Side-chain replacements in a minibinder against a VOC family protein

The starting design is a minibinder of 75 residues that rests its second and third helices against a VOC family protein from Oceanospirillaceae. Its site consists mainly of one target helix and the loop that follows it. All structures and binding outcomes described here are computed predictions, not measurements.

Target sequence: MPEQTHLITPYIMVKDADTSLDFYQRAFGFEGAVMMRDPAGKAVHAEVRRNGVLIAMFATEGAFGSTQQSPASSGLPSPIGLYMYCEDVDALVARAVAAGAEAVGEVDTQFWGDRTGCLRDPDGYGWTFATQVADFDPSKIPPGFKSDF

Starting design: GYESARELAENPPPGVTEAAVKRAKVLYSALEGDPELAERLIRALEETPEFDPEDKEFLKRFIAMAAEFFRRARQ

The predicted pose of the binder on its target:
């Protein structure tokens, strides 16, 4: 579970991709750039990476006529969580909070062996960063839950 | 003066927002685990233009006090 291999990359809409790029760089420590702008100068494709690996793509709302909205613009919570492993979730959450991110709950160790911290970005997307601190042990699943692990 | 980071957060100076106090609580837990984060956290604050000056100064002071406390506790 700690290794991220993905054939799918999140592509999300944000209020202003220039602003969101700056936030992701300062708060989460991602590398990134706006890759494409429309004739009016609107950022219609931007990317963030970590250690060369593409993490997410995003565009300013309205790009290419899209009506998709960020959670901040729609007023609805995102139904998607972005779960990403990192080397030190405590340090990452602290850095992100110091750079303006909103912490959702506390950094804590979950029964499945990950230490997790949840952050909401300014566009309303939820990010869960995790550091694996123990192997997953199905016997630690809470009483009364049924599972196939 | 304040004698502890906890006293500072419980009695924040005028102009400090509730959001800043909430952030201080998160930072306190992180600094308990690793007080050597303090310099990086202060740099992150200094590089973040969205914070009001009162909140930024409060958080920087809080980080320094908490880190010193936890460094001493580990000696």

The target helix presents a face of small, nonpolar side chains. Binder Leu37 lies against target Ala91, Leu27 and Leu41 against Ala94, Val26 against Val97, and Ala44, Leu45 and Phe51 around Ala98. Where the helix ends, binder Arg23 forms hydrogen bonds to the target backbone. From a binder loop, Thr48 and Glu50 reach Arg26 on another target helix.

The first replacement, Thr48Ile, gives a large predicted loss in binding. In the starting design, the threonine forms a hydrogen bond with target Arg26 and rests against target Ala99. Isoleucine is similarly branched but larger, and has no hydroxyl group. The variant cannot be placed reliably on the target, so the missing hydrogen bond is only a likely explanation. The starting sequence remains the working design.

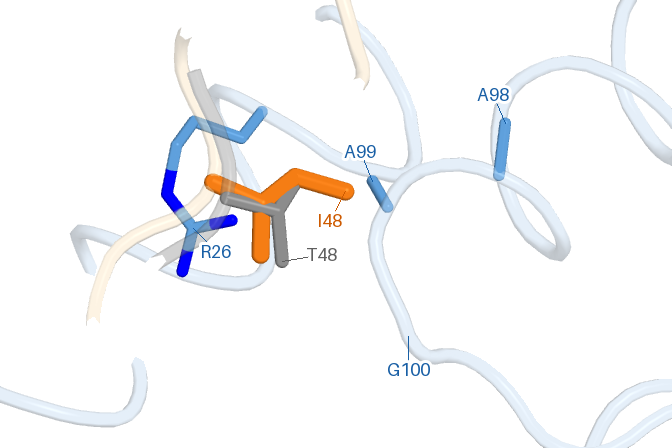
Thr48Ile is overlaid on the earlier pose, with the old side chain in gray, the new one in orange, and target Arg26, Ala98, Ala99 and Gly100 in blue. Dashes in these pictures mark polar contacts in a single prediction; only those that persist from model to model count as bonds in the text.

With Glu50Trp, the design is expected to be a weaker binder. The loop glutamate forms a salt bridge with target Arg26, which a bulky, neutral tryptophan cannot reproduce. No dependable bound arrangement emerges, leaving it unclear whether charge or size matters more. Glu50 stays.

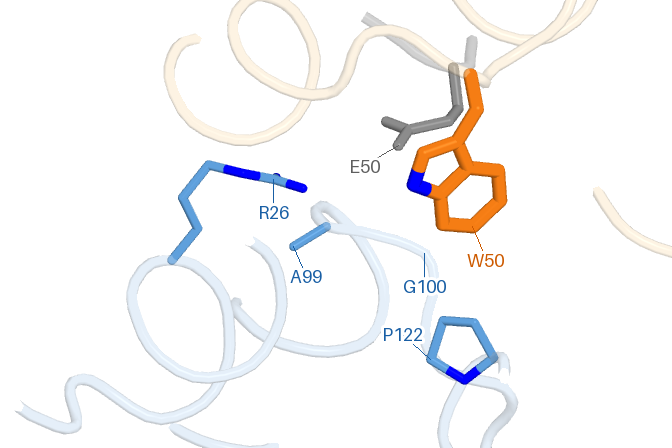
Glu50Trp is shown with target Arg26, Ala99, Gly100 and Pro122.

Arg23Ala, in the binder's second helix, is predicted to be very harmful. The arginine lies against target Val97 and Gly100 and forms hydrogen bonds to the backbone of Val97, Gly100 and Ala101. The end of a helix typically exposes carbonyl oxygens, which suit a positively charged hydrogen-bond donor. Alanine has neither the reach nor the donor groups, which probably explains why the variant has no well-defined position on the target.

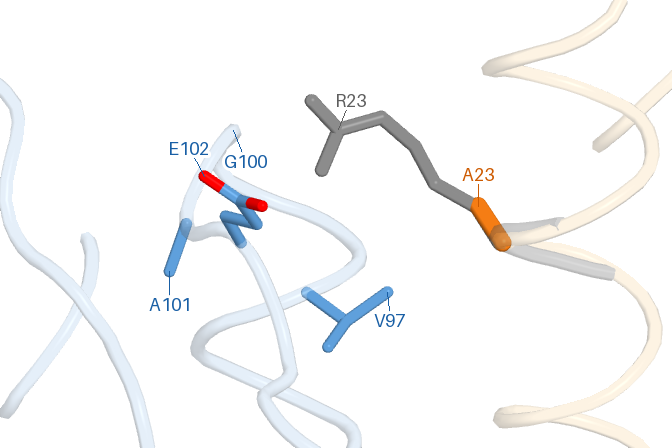
Arg23Ala is overlaid on the earlier pose beside target Val97, Gly100 and Ala101.

Val26Phe leaves predicted binding about the same. The binder's valine touches target Val97, whereas the phenylalanine also reaches Val93 and Ala103, and binder Leu41 gains contact with target Ala98. There appears to be room for a ring here, but touching more of the target brings no evident benefit. The working design keeps valine.

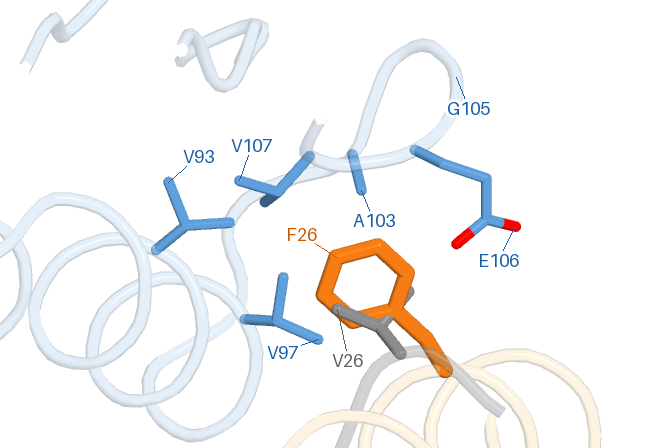
Val26Phe is shown with target residues including Val93, Val97 and Ala103.

The design carrying Arg23Leu is expected to be a much weaker binder. Leucine could in principle supply some of arginine's nonpolar contact with target Val97, but its side chain cannot bond to the backbone. The complex is uncertain, and the result suggests that hydrophobic bulk is no substitute for those polar interactions.

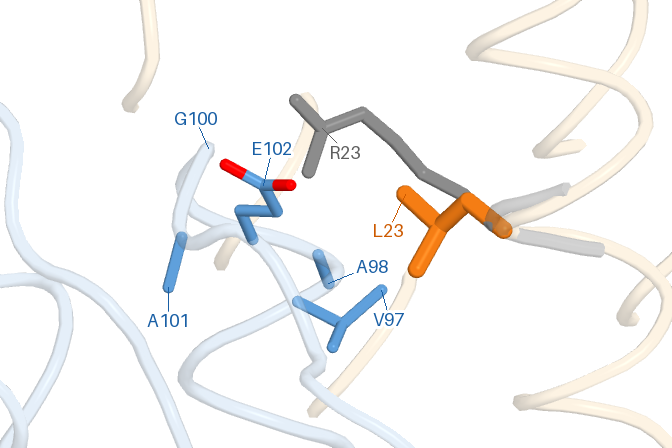
Arg23Leu is superimposed on the earlier pose near target Val97, Gly100 and Ala101.

Ala44Ser, in the third helix, brings a large predicted loss. The alanine sits against target Ala98 within the nonpolar part of the interface, while the serine variant finds no convincing fit. Serine adds only a hydroxyl group, but taking a hydroxyl out of water without giving it a partner is costly, and that may be the trouble here.

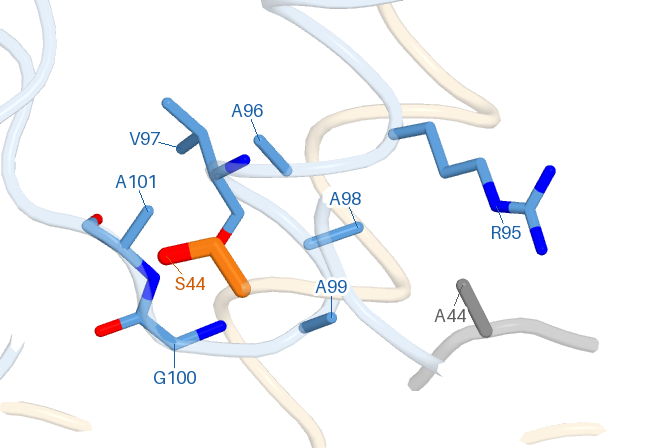
Ala44Ser is overlaid on the earlier pose alongside target residues Arg95 through Ala101.

Arg40Glu, also in the third helix, produces a large predicted gain. The arginine has no lasting contact with the target, but the glutamate lies against target Arg95 and forms a salt bridge with it. Neighboring binder Leu41 now touches Arg95 as well. Reversing the charge plausibly removes a repulsion and supplies an attraction in the same step. This variant becomes the working design.

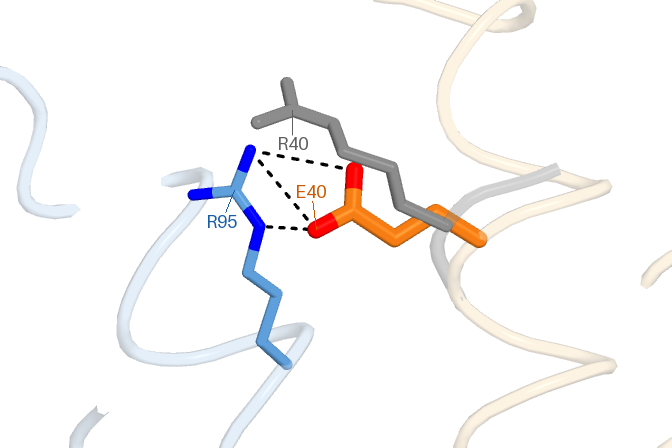
Arg40Glu is shown with target Arg95.

On this background, Pro49Tyr is predicted to be very harmful. The proline only grazes target Arg26, and the tyrosine variant has no reliable placement, so the contacts do not explain the result. Proline restricts the backbone and may help shape the loop that presents binder Thr48 and Glu50. It is retained.

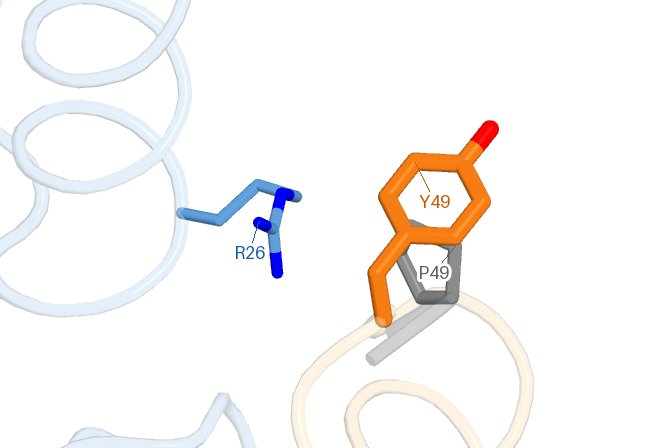
Pro49Tyr is superimposed on the earlier pose beside target Arg26.

Leu45Tyr is expected to make a much weaker binder. The leucine, in the third helix, meets target Ala98, and with tyrosine the binding arrangement becomes uncertain. An alanine-rich surface lets helices approach closely, so a long, rigid ring with a polar tip may be hard to accommodate.

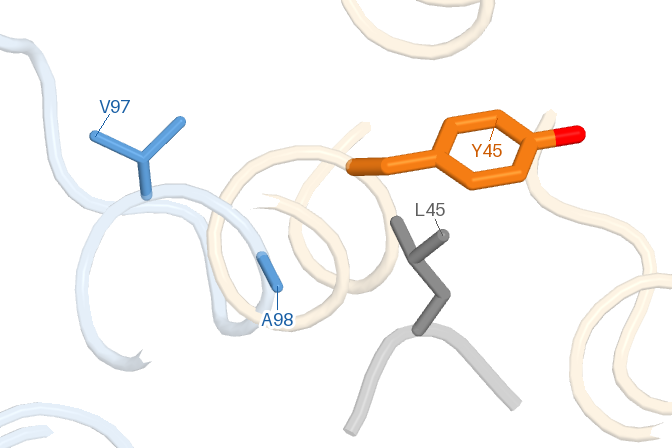
Leu45Tyr is overlaid on the earlier pose near target Val97 and Ala98.

For Arg23Glu, the result is a large predicted loss. Glutamate cannot donate the hydrogen bonds that arginine makes to the target backbone, and its negative charge is probably unwelcome near the carbonyl oxygens at the helix end. No trustworthy complex is obtained, and arginine stays.

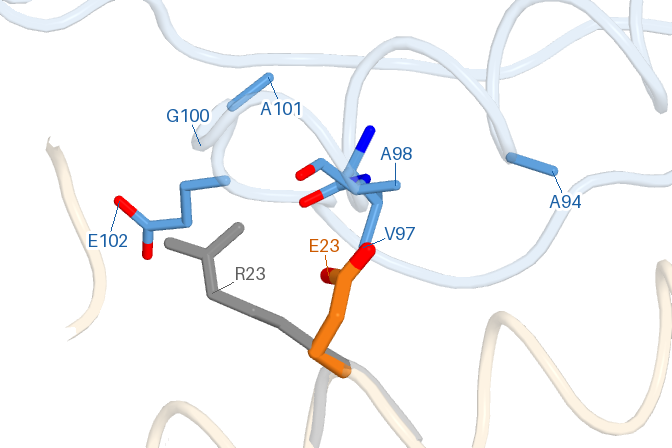
Arg23Glu is laid onto the earlier pose beside target Val97, Gly100, Ala101 and Glu102.

Thr48Ile, now tried in the presence of Glu40, is again predicted to be very harmful. The hydroxyl that bonds to target Arg26 is gone, and the binder's position is once more in doubt. The salt bridge to target Arg95 apparently cannot compensate for this change in the loop.

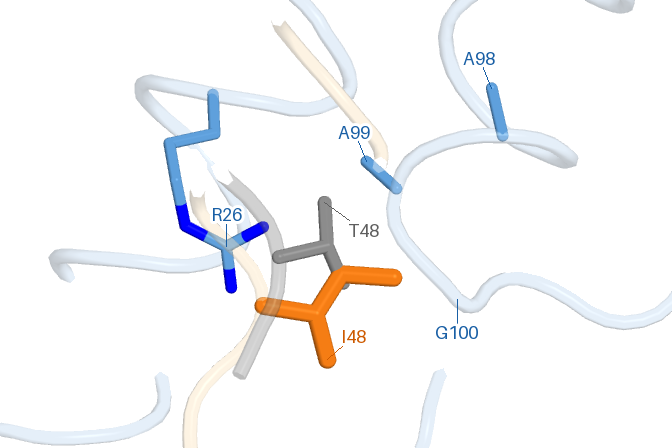
Thr48Ile is shown with target Arg26, Ala98, Ala99 and Gly100.

Glu50Tyr is predicted to be harmless, though no better than the working design. The salt bridge to target Arg26 gives way to tyrosine contacts with target Phe23, Gly100 and Pro122, while binder Glu47 takes over the pairing with Arg26. Binder Thr48 shifts its hydrogen bond from Arg26 to the backbone of target Ala99, and binder Arg23 loses its packing against Gly100.

These exchanges seem to balance, so position 50 need not always be charged. The contrast with tryptophan could reflect ring size or the support of Glu40, which the tryptophan design lacks. The working design keeps Glu50.

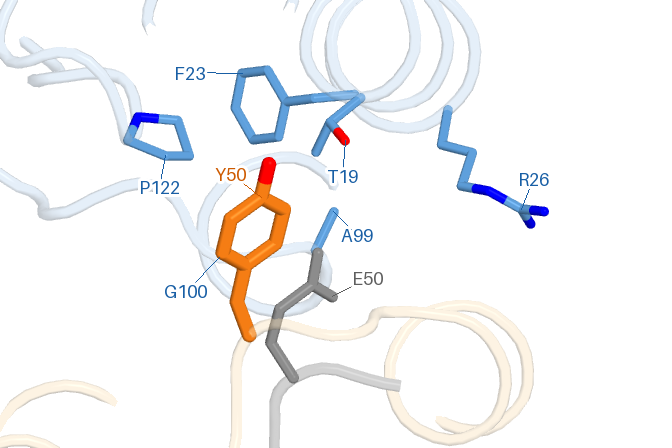
Glu50Tyr is shown with target residues including Phe23, Arg26, Gly100 and Pro122.

With Arg23Val, a much weaker binder is expected. Valine still touches target Val97, but the contact with Gly100 and the backbone hydrogen bonds disappear. Alanine, leucine, glutamate and valine differ in size and charge, yet all lack arginine's long, hydrogen-bond-donating side chain, which is the simplest explanation for their shared outcome.

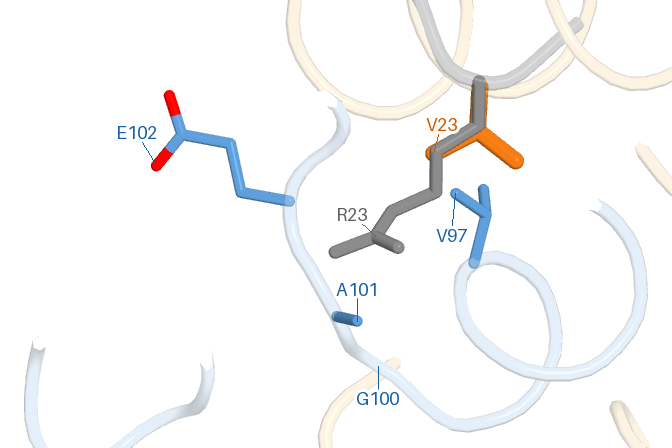
Arg23Val is shown with target Val97, Gly100, Ala101 and Glu102.

Gly33Arg, in the second helix, is predicted to be helpful. Glycine makes no persistent contact, whereas arginine reaches target Asp90, lies against it and forms a salt bridge. The benefit probably comes from extending the interface to a charged residue at the opposite end of the target helix from Gly100. Arg33 joins Glu40 in the working design.

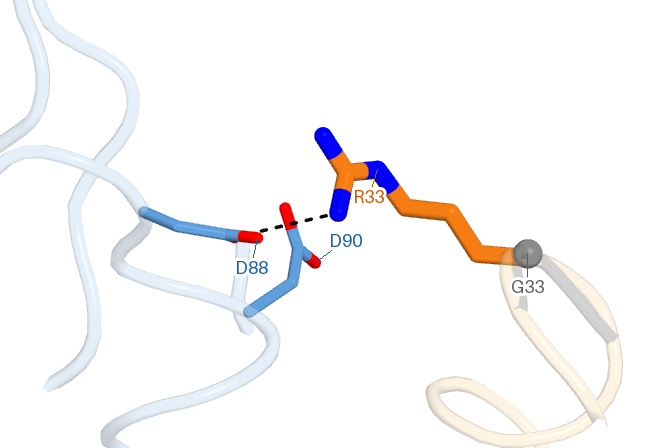
Gly33Arg is shown with target Asp88 and Asp90.

Leu45Val yields a predicted gain. Both side chains rest against target Ala98, so the contacts alone do not account for the difference. Taken with the tyrosine result, it suggests that space is limited and a compact nonpolar residue fits more comfortably. Val45 is carried forward.

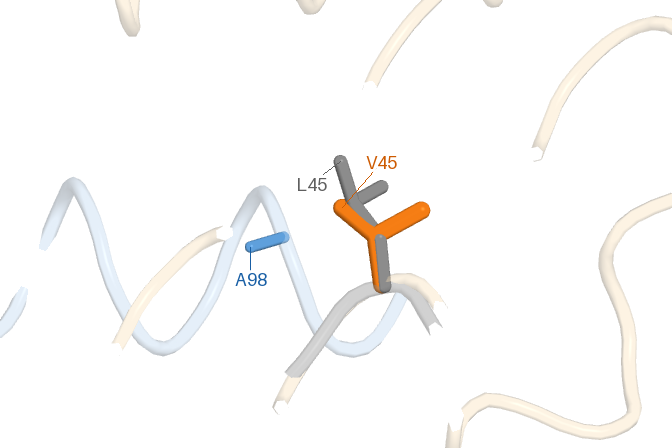
Leu45Val is shown with target Ala98.

Phe51Leu, in the binder loop, causes a large predicted loss. Phenylalanine covers target Ala98 and Gly100, while leucine only brushes Ala98. Binder Val26 also loses a contact with target Ala103 that is present in the working design. Because glycine has no side chain, a broad, flat ring may be especially suited to covering this patch. Phe51 stays.

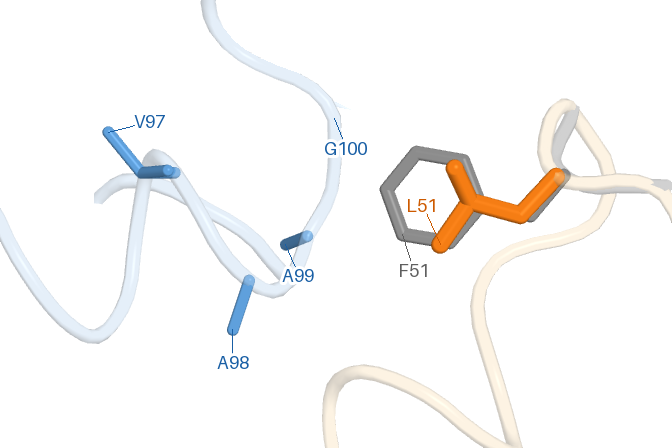
Phe51Leu is shown with target Val97, Ala98, Ala99 and Gly100.

The best design of the series is Gly33Arg/Arg40Glu/Leu45Val. Its interface is modeled with confidence, and it is expected to be a much stronger binder than the starting design, even though binder Arg33 lies close to the like charge of target Arg115.

Final design: GYESARELAENPPPGVTEAAVKRAKVLYSALERDPELAEELIRAVEETPEFDPEDKEFLKRFIAMAAEFFRRARQ

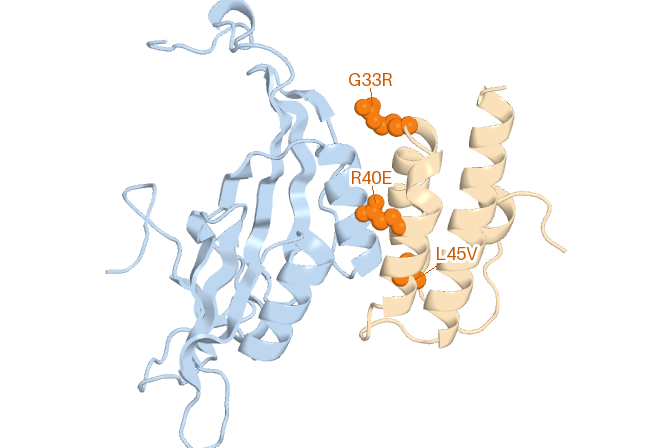
The final complex is shown with the target in pale blue, the binder in pale orange and the side chains of Gly33Arg/Arg40Glu/Leu45Val as orange spheres.

For this target, the predictions favor a close nonpolar fit along the helix, bordered by matched polar groups. Target Ala98 is best met by compact alanine and valine at binder positions 44 and 45, with phenylalanine at 51 extending over Gly100. Binder leucines 27, 37 and 41 complete this surface, although they are not varied here. Around it, the favored binder residues are arginine at 23 for the backbone at the helix end, threonine at 48 for target Arg26, glutamate at 40 for Arg95 and arginine at 33 for Asp90, with proline kept at 49.

Binder position 26 tolerates phenylalanine and position 50 tyrosine, without predicted benefit. The predictions argue against replacing Arg23, putting a hydroxyl at 44 or a large ring at 45, placing isoleucine at 48, tyrosine at 49 or tryptophan at 50, giving up the ring at 51, and facing target Arg95 with another positive charge.